The target is a bacterial peptidyl-prolyl cis-trans isomerase.

Target sequence: MTHATLHTSEGAIEIELFPEDAPKTVENFTKLAGEGFYDGLAFHRVIPDFMIQGGCPLGTGGGGPGYQFEDELNRHKVVRGALAMANAGPNTNGSQFFIVTAEATPWLDGKHTVFGRVVSGQEVADRISRVDRDGRDRPTTPVTIEKVDIADGQPG

Starting minibinder sequence: LNLSEAENIWQLGRLERHLAYIAAQIAETARMIEYYRARRGREGDAEAMYALSKFIHRLFRLQYADHVEAYGIYRAMLEEVRRRQ

Predicted structure:
Amino acid sequence: MTHATLHTSEGAIEIELFPEDAPKTVENFTKLAGEGFYDGLAFHRVIPDFMIQGGCPLGTGGGGPGYQFEDELNRHKVVRGALAMANAGPNTNGSQFFIVTAEATPWLDGKHTVFGRVVSGQEVADRISRVDRDGRDRPTTPVTIEKVDIADGQPG
Amino acid sequence: LNLSEAENIWQLGRLERHLAYIAAQIAETARMIEYYRARRGREGDAEAMYALSKFIHRLFRLQYADHVEAYGIYRAMLEEVRRRQ
């Protein structure tokens, strides 16, 4: 079973990844993590009772890895604990992702690739979603992903 | 090419890819803004559906602003790298 651990400035969030349901998305995420791409990046958009979003290399929400790739829509719903790709519409995946803190977000189902779920540290995600933030939903004190560890399941 | 020139060419390529990526994101986000603007307040639905459409529209407008800001940042970096040549 492939795991990712997001070591954040607020604590650890452990996530089971879904390489069988979203193989390209998981490969992209684990590749970027292994290269240190996410190290030091902020959760730049946090909304209570909805989600926390990060993975922007600029820390502002508008950046990505310099490429896009197709959606891998699957059976997983965008519900509490889901790890899903942020996008700007169909087939615009890059590096940004979000973790759901709401019970459900049915208007997002079928519109985002769900590629993992939180198995430990949901309370850390919940706490991050409620930090003080400005009118752009950006935390007023940065909350950062200090490191992403990938365990198991790396072929080759 | 010397090492400094090779690094500069590599940085230009990276920055150009980021600008192209962000430009594509701006275009897609603009389409989503129009989609949710057209749905905002039109429904004979309950007050909750109107509020949801308004919430989603706000999210995409903020996303658009983020992409425009990022485009400016990468463009400034690219101009600086070009100036060094």
């Amino acid at each position: 079973m492939t795991h990712a651990t997001l070591h954040t400035s607020e604590g650890a969030i452990e996530i089971e990844l879904f390489p069988e349901d979203a193989p390209k998305t998981v490969e992209n995420f684990t590749k970027l993590a292994g290269e240190g791409f996410y190290d030091g990046l902020a959760f730049h958009r946090v909304i209570p009772d909805f989600m926390i979003q990060g993975g922007c290399p600029l820390g502002t929400g508008g950046g990505g890895p310099g490429y896009q790739f197709e959606d891998e829509l699957n059976r997983h719903k965008v519900v509490r604990g889901a790890l899903a790709m942020a996008n700007a519409g169909p087939n615009t995946n890059g590096s940004q992702f979000f973790i759901v803190t709401a019970e459900a977000t049915p208007w997002l189902d079928g519109k985002h690739t769900v590629f993992g779920r939180v198995v430990s540290g949901q309370e850390v995600a919940d706490r991050i979603s409620r930090v003080d933030r400005d009118g752009r939903d950006r935390p007023t004190t940065p909350v950062t992903i200090e490191k992403v560890d990938i365990a198991d399941g790396q072929p080759g | 090419l010397n090492l400094s020139e090779a690094e500069n060419i590599w940085q230009l390529g990276r920055l150009e890819r980021h600008l192209a990526y962000i430009a594509a994101q701006i275009a897609e986000t603009a389409r989503m803004i129009e989609y949710y603007r057209a749905r905002r307040g039109r429904e004979g639905d309950a007050e909750a559906m109107y509020a949801l459409s308004k919430f989603i529209h706000r999210l995409f407008r903020l996303q658009y602003a983020d992409h425009v800001e990022a485009y400016g940042i990468y463009r400034a970096m690219l101009e600086e790298v070009r100036r060094r040549q």

All complexes described here are computed models, so every binding outcome is a prediction rather than a measurement.

The first candidate changes binder glutamate 7 to glutamine and is predicted to bind about as well as its parent, the starting design. Neither side chain makes steady contact with the target from this site on helix 1. Elsewhere, binder His18 loses its hydrogen bond to the backbone of target Gly64, at no evident cost. The mutation is not kept.

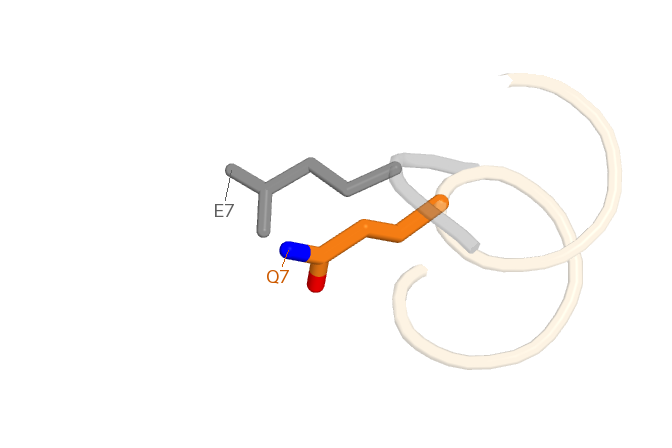
Glutamate 7 to glutamine, with the old side chain gray and the new one orange; target residues, blue in close-ups, are too distant to appear. The close-ups each come from a single predicted structure, whose polar contacts are dashed; the text goes by what most predictions agree on, which may be fewer bonds.

Mutating alanine 70 to tyrosine, on binder helix 2, is expected to reduce affinity sharply. Ala70 rests against target Gly62 in a glycine-rich loop, whereas the mutant cannot be placed reliably on the target. A methyl group lets the helix approach the loop backbone closely, and there is probably no room for an aromatic ring.

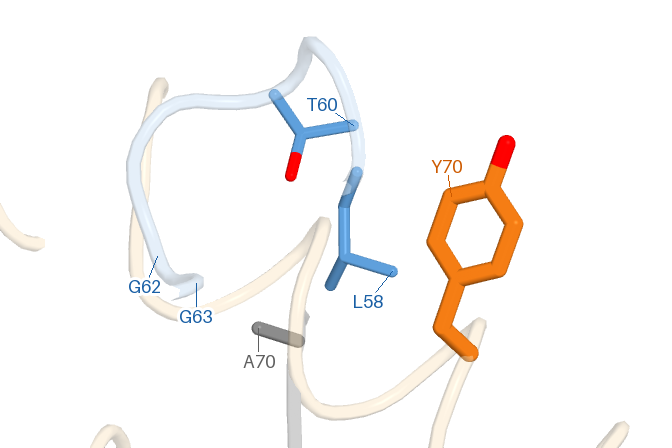
Alanine 70 to tyrosine, with target Leu58, Thr60, Gly62 and Gly63.

With histidine 67 changed to glutamate, the binder is predicted to bind far more weakly. Its His67 also lies against target Gly62, and the replacement leaves the binding mode uncertain. A carboxylate may be poorly accommodated near the loop's backbone carbonyls.

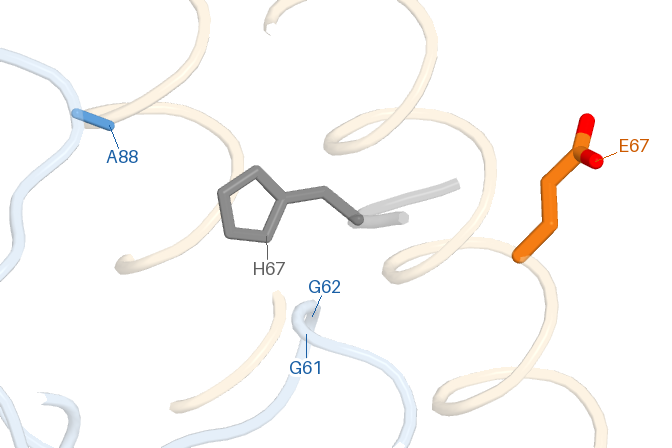
Histidine 67 to glutamate, beside target Gly61, Gly62 and Ala88.

The next candidate combines phenylalanine 55 to tyrosine with tyrosine 74 to leucine, and the predicted effect is strongly negative. In the parent, binder Phe55 meets target Phe50 and binder Tyr74 meets target Leu58. No convincing complex emerges for the mutant. Either an added hydroxyl or a lost ring could disturb nonpolar packing, but their effects cannot be separated.

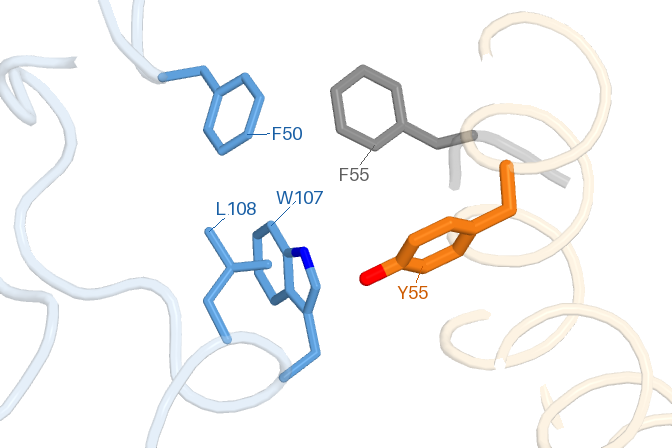
Phenylalanine 55 to tyrosine, with target Phe50, Trp107 and Leu108.

Changing glutamate 69 to leucine together with tyrosine 74 to arginine is predicted to impair binding severely. Binder Glu69 normally touches target Thr60 and forms a salt bridge with target Arg138. The pair removes that acid and puts a charged residue where the binder meets target Leu58. Either could matter, and the modeled arrangement is too uncertain to say which.

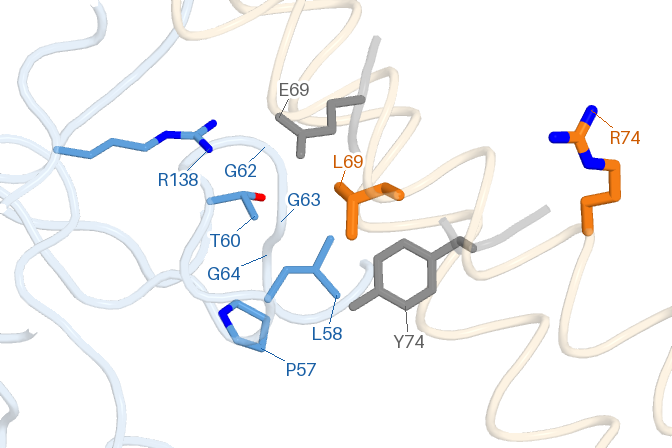
Glutamate 69 to leucine and tyrosine 74 to arginine, with target residues including Leu58, Thr60 and Arg138.

Glutamate 34 to alanine, on binder helix 1, is expected to enhance affinity. Neither residue engages the target steadily, so contacts do not explain the gain, although alanine's preference for helices might stabilize the binder. This candidate becomes the parent.

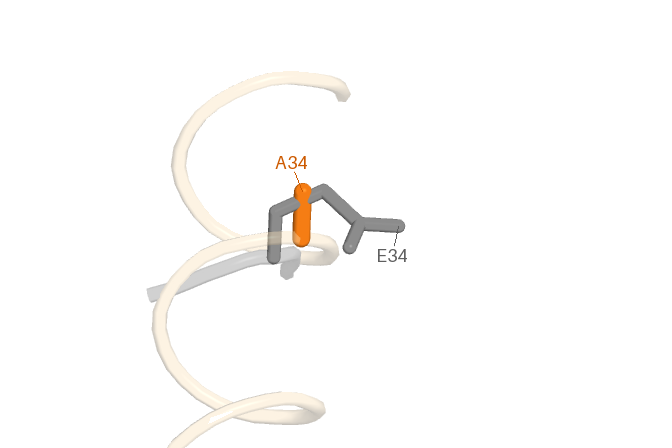
Glutamate 34 to alanine, with no target residue near enough to show.

A candidate changing leucine 52 to tyrosine is predicted to bind much worse. Binder Leu52 sits against the indole of target Trp107, and with tyrosine no dependable fit is found. The longer, more rigid side chain may not suit a space that leucine fills well.

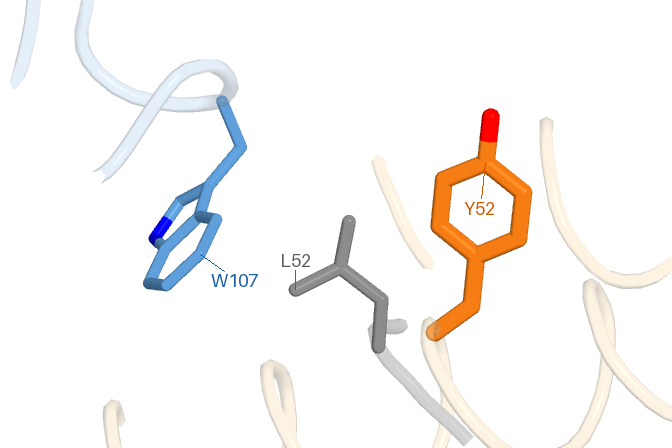
Leucine 52 to tyrosine, beside target Trp107.

For isoleucine 56 to glycine, the predicted effect is strongly negative. Binder Ile56 lies one helical turn from Leu52 and shares target Trp107 with it. Glycine offers no side chain to the indole and tends to loosen helices, either of which could explain why the mutant has no well-defined placement.

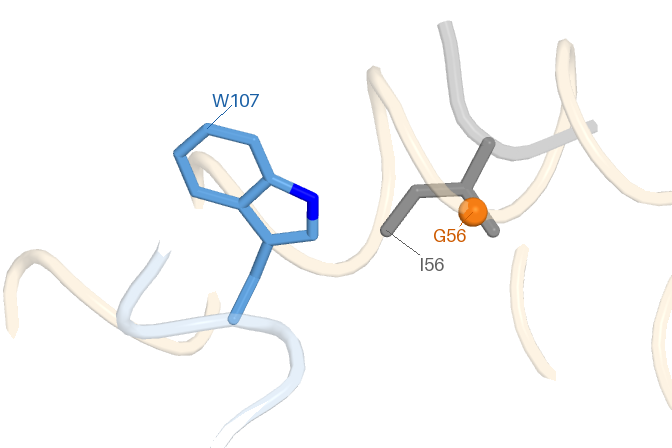
Isoleucine 56 to glycine, beside target Trp107.

Mutating isoleucine 56 to aspartate is expected to reduce affinity greatly. The packing against target Trp107 again gives way to an unreliable complex. Both replacements remove hydrophobic bulk, which suggests that this position needs a substantial nonpolar side chain; aspartate may add the cost of burying a charge.

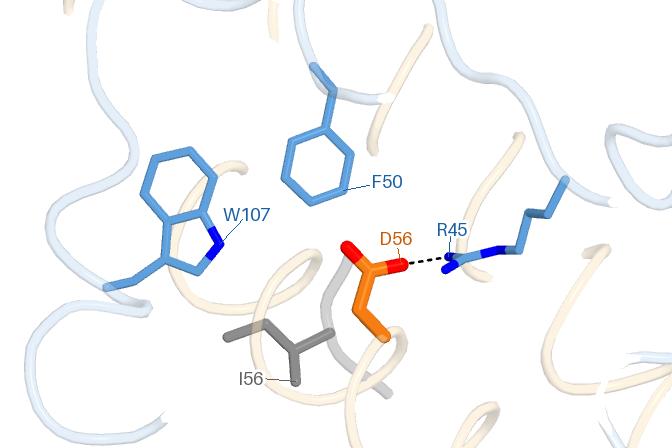
Isoleucine 56 to aspartate, with target Arg45, Phe50 and Trp107.

Tyrosine 74 to phenylalanine is predicted to impair binding. Both rings contact target Leu58, so the contacts do not account for the loss. The hydroxyl is the only chemical difference and appears to contribute even without an identified hydrogen-bond partner. The binder keeps Tyr74.

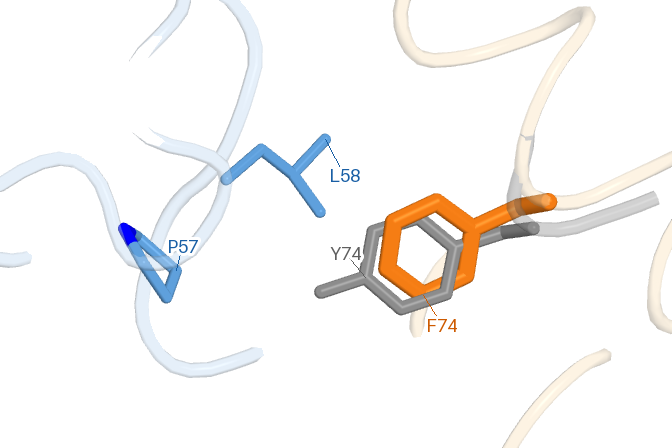
Tyrosine 74 to phenylalanine, with target Pro57 and Leu58.

A candidate pairing histidine 18 to asparagine with glutamate 47 to aspartate is predicted to bind more tightly. Binder His18 lies against target Pro65 and Gly66, while the smaller Asn18 only grazes these residues and Gly64. Binder position 47 has no persistent contact before or after. The contacts offer no clear reason for the gain, and neither mutation can take sole credit. Both pass into the new parent.

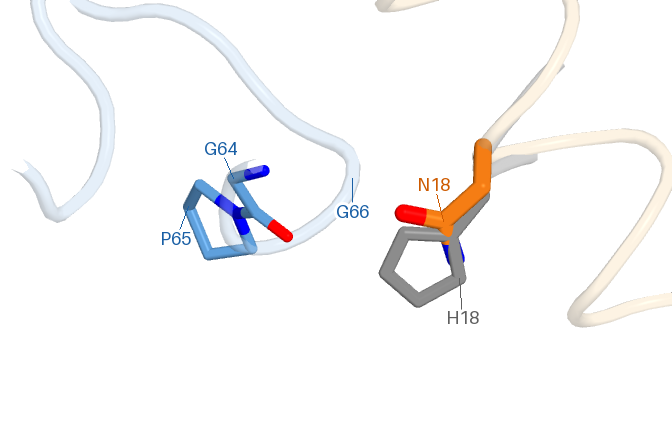
Histidine 18 to asparagine, with target Gly64, Pro65 and Gly66.

Changing asparagine 18 to aspartate is expected to reduce affinity. Asp18 retains only a glancing contact with target Gly66, and binder Ile73 loses its contact with target Leu58. Because amide and acid are nearly the same size, the new charge is the likelier cause. Asn18 stays.

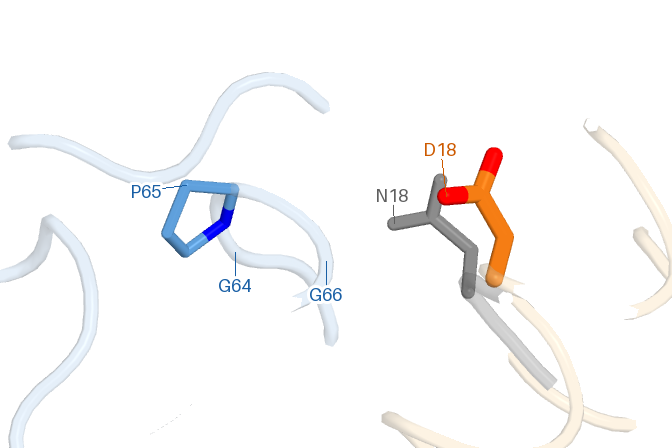
Asparagine 18 to aspartate, with target Gly64, Pro65 and Gly66.

Together, glutamate 28 to aspartate and glutamate 69 to aspartate are predicted to impair binding greatly. In this parent, binder Glu28 rests on target Ala88 and Thr92, and binder Glu69 pairs with target Arg136. The mutant's position on the target is unresolved. Both mutations preserve charge, so shorter reach or aspartate's poorer fit to helices may be responsible, at either site or both.

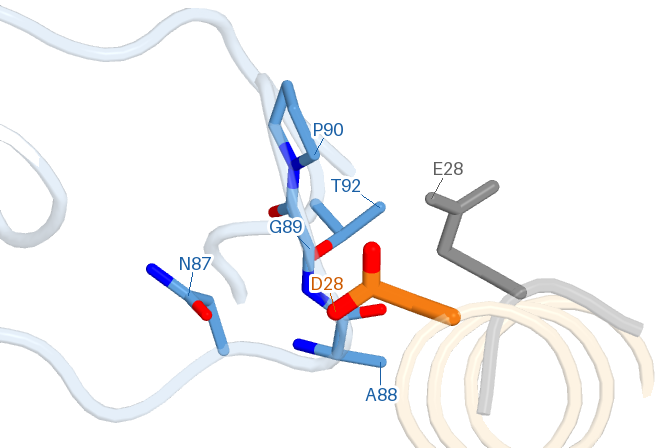
Glutamate 28 to aspartate, with target Asn87, Ala88, Gly89, Pro90 and Thr92.

With histidine 67 mutated to tyrosine, the binder is predicted to bind far worse. In the parent, His67 touches target Gly62 and hydrogen-bonds to its backbone. Tyr67 contacts target Ala88 instead, and binder Ile73 parts from target Leu58. Taken with the glutamate result, this suggests that histidine's size and hydrogen bonding suit the glycine-rich loop.

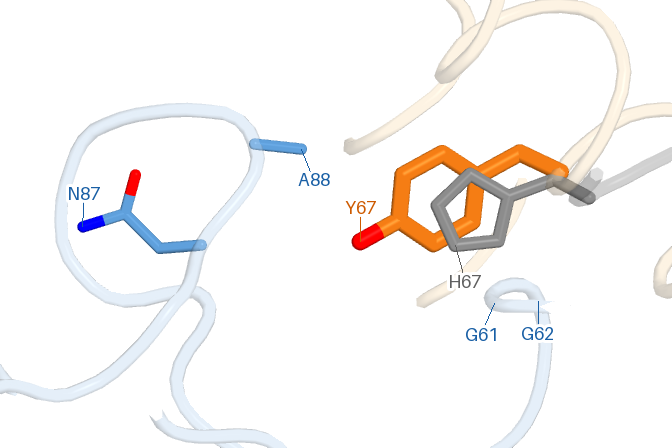
Histidine 67 to tyrosine, with target Gly61, Gly62, Asn87 and Ala88.

Asparagine 8 to leucine is expected to enhance affinity greatly. Binder position 8 has no steady target contact in either form, but the binder settles differently on the target. Its Trp10 now lies against target Gly66, Tyr67 and Gln68, while its Tyr21 leaves target Gly64, Pro65 and Gly66. Leucine may act indirectly, stabilizing helix 1 or altering its packing so that a broad indole meets the loop. This candidate becomes the parent.

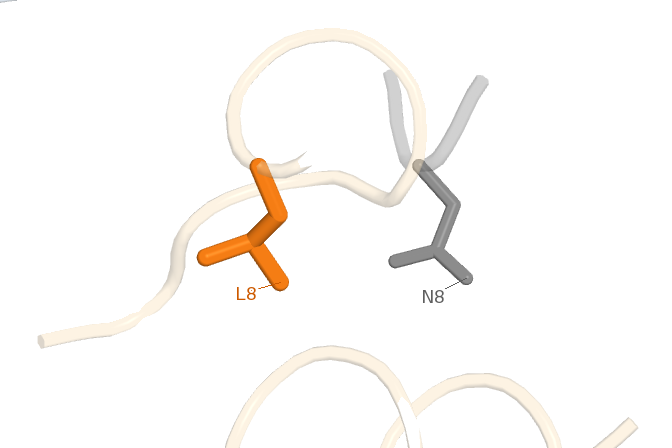
Asparagine 8 to leucine, with the old binder overlaid on the new pose and no target residue close enough to draw.

Combining tyrosine 21 to tryptophan with glutamate 69 to glutamine leaves predicted affinity about the same. Binder Trp21 keeps tyrosine's contacts with target Ala88 and Gly89 but loses Pro90. Binder Gln69 still touches target Thr60, without the salt bridges to target Arg136 and Arg138. Those bridges may be dispensable here, or the mutations may offset each other. Neither is kept.

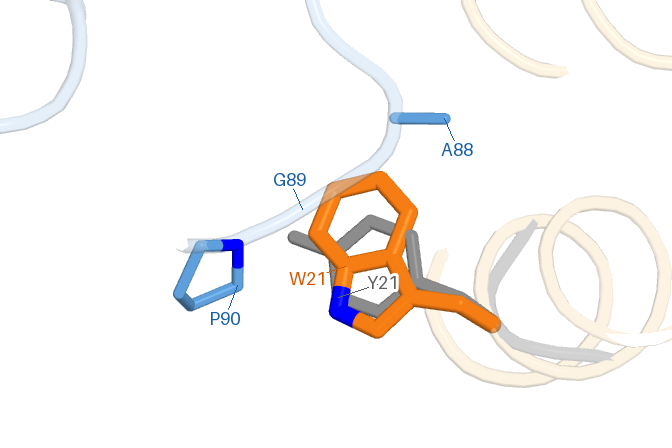
Tyrosine 21 to tryptophan, with target Ala88, Gly89 and Pro90.

The best design overall carries asparagine 8 to leucine, histidine 18 to asparagine, glutamate 34 to alanine and glutamate 47 to aspartate. It is predicted to bind far more tightly than the starting design, and its interface is modeled with confidence.

Final sequence: LNLSEAELIWQLGRLERNLAYIAAQIAETARMIAYYRARRGREGDADAMYALSKFIHRLFRLQYADHVEAYGIYRAMLEEVRRRQ

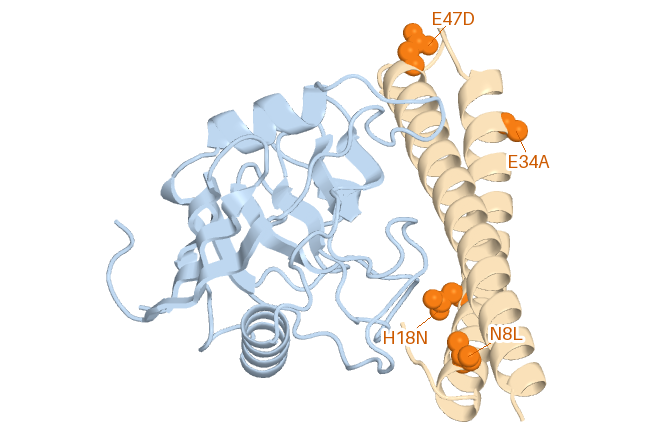
The final complex, with the target pale blue, the binder pale orange and the side chains that differ from the start as orange spheres.

The predictions favor a binder whose helix 2 carries most of the interface. Nonpolar Leu52, Phe55, Ile56 and Leu59 cover the target's Ile47, Phe50 and Trp107, while binder Ile73 and Tyr74 cover target Leu58, with tyrosine preferred to phenylalanine. Near the glycine-rich loop, the binder does best with a small residue at 70 and histidine at 67, although His67 is not among the final contacts. Polar partners, not tested by mutation, complete this face: binder Asp66 pairs with target Arg45 and Arg136, binder Arg58 pairs with target Asp137, and binder Gln63 hydrogen-bonds to the backbone of target Asn87. Binder Glu69 adds salt bridges, though glutamine is tolerated there alongside Trp21.

On helix 1, the favored arrangement sets aromatic Trp10 and Tyr21 against target loops and Asn18 against target Ala88, while binder Gln11 and Arg14 hydrogen-bond to the target backbone. Helix-forming Leu8 and Ala34 improve predicted binding without steady contacts of their own. The predictions argue against tyrosine at binder positions 52, 67 and 70, against acidic replacements at 18, 56 and 67, and against stripping the side chain from position 56.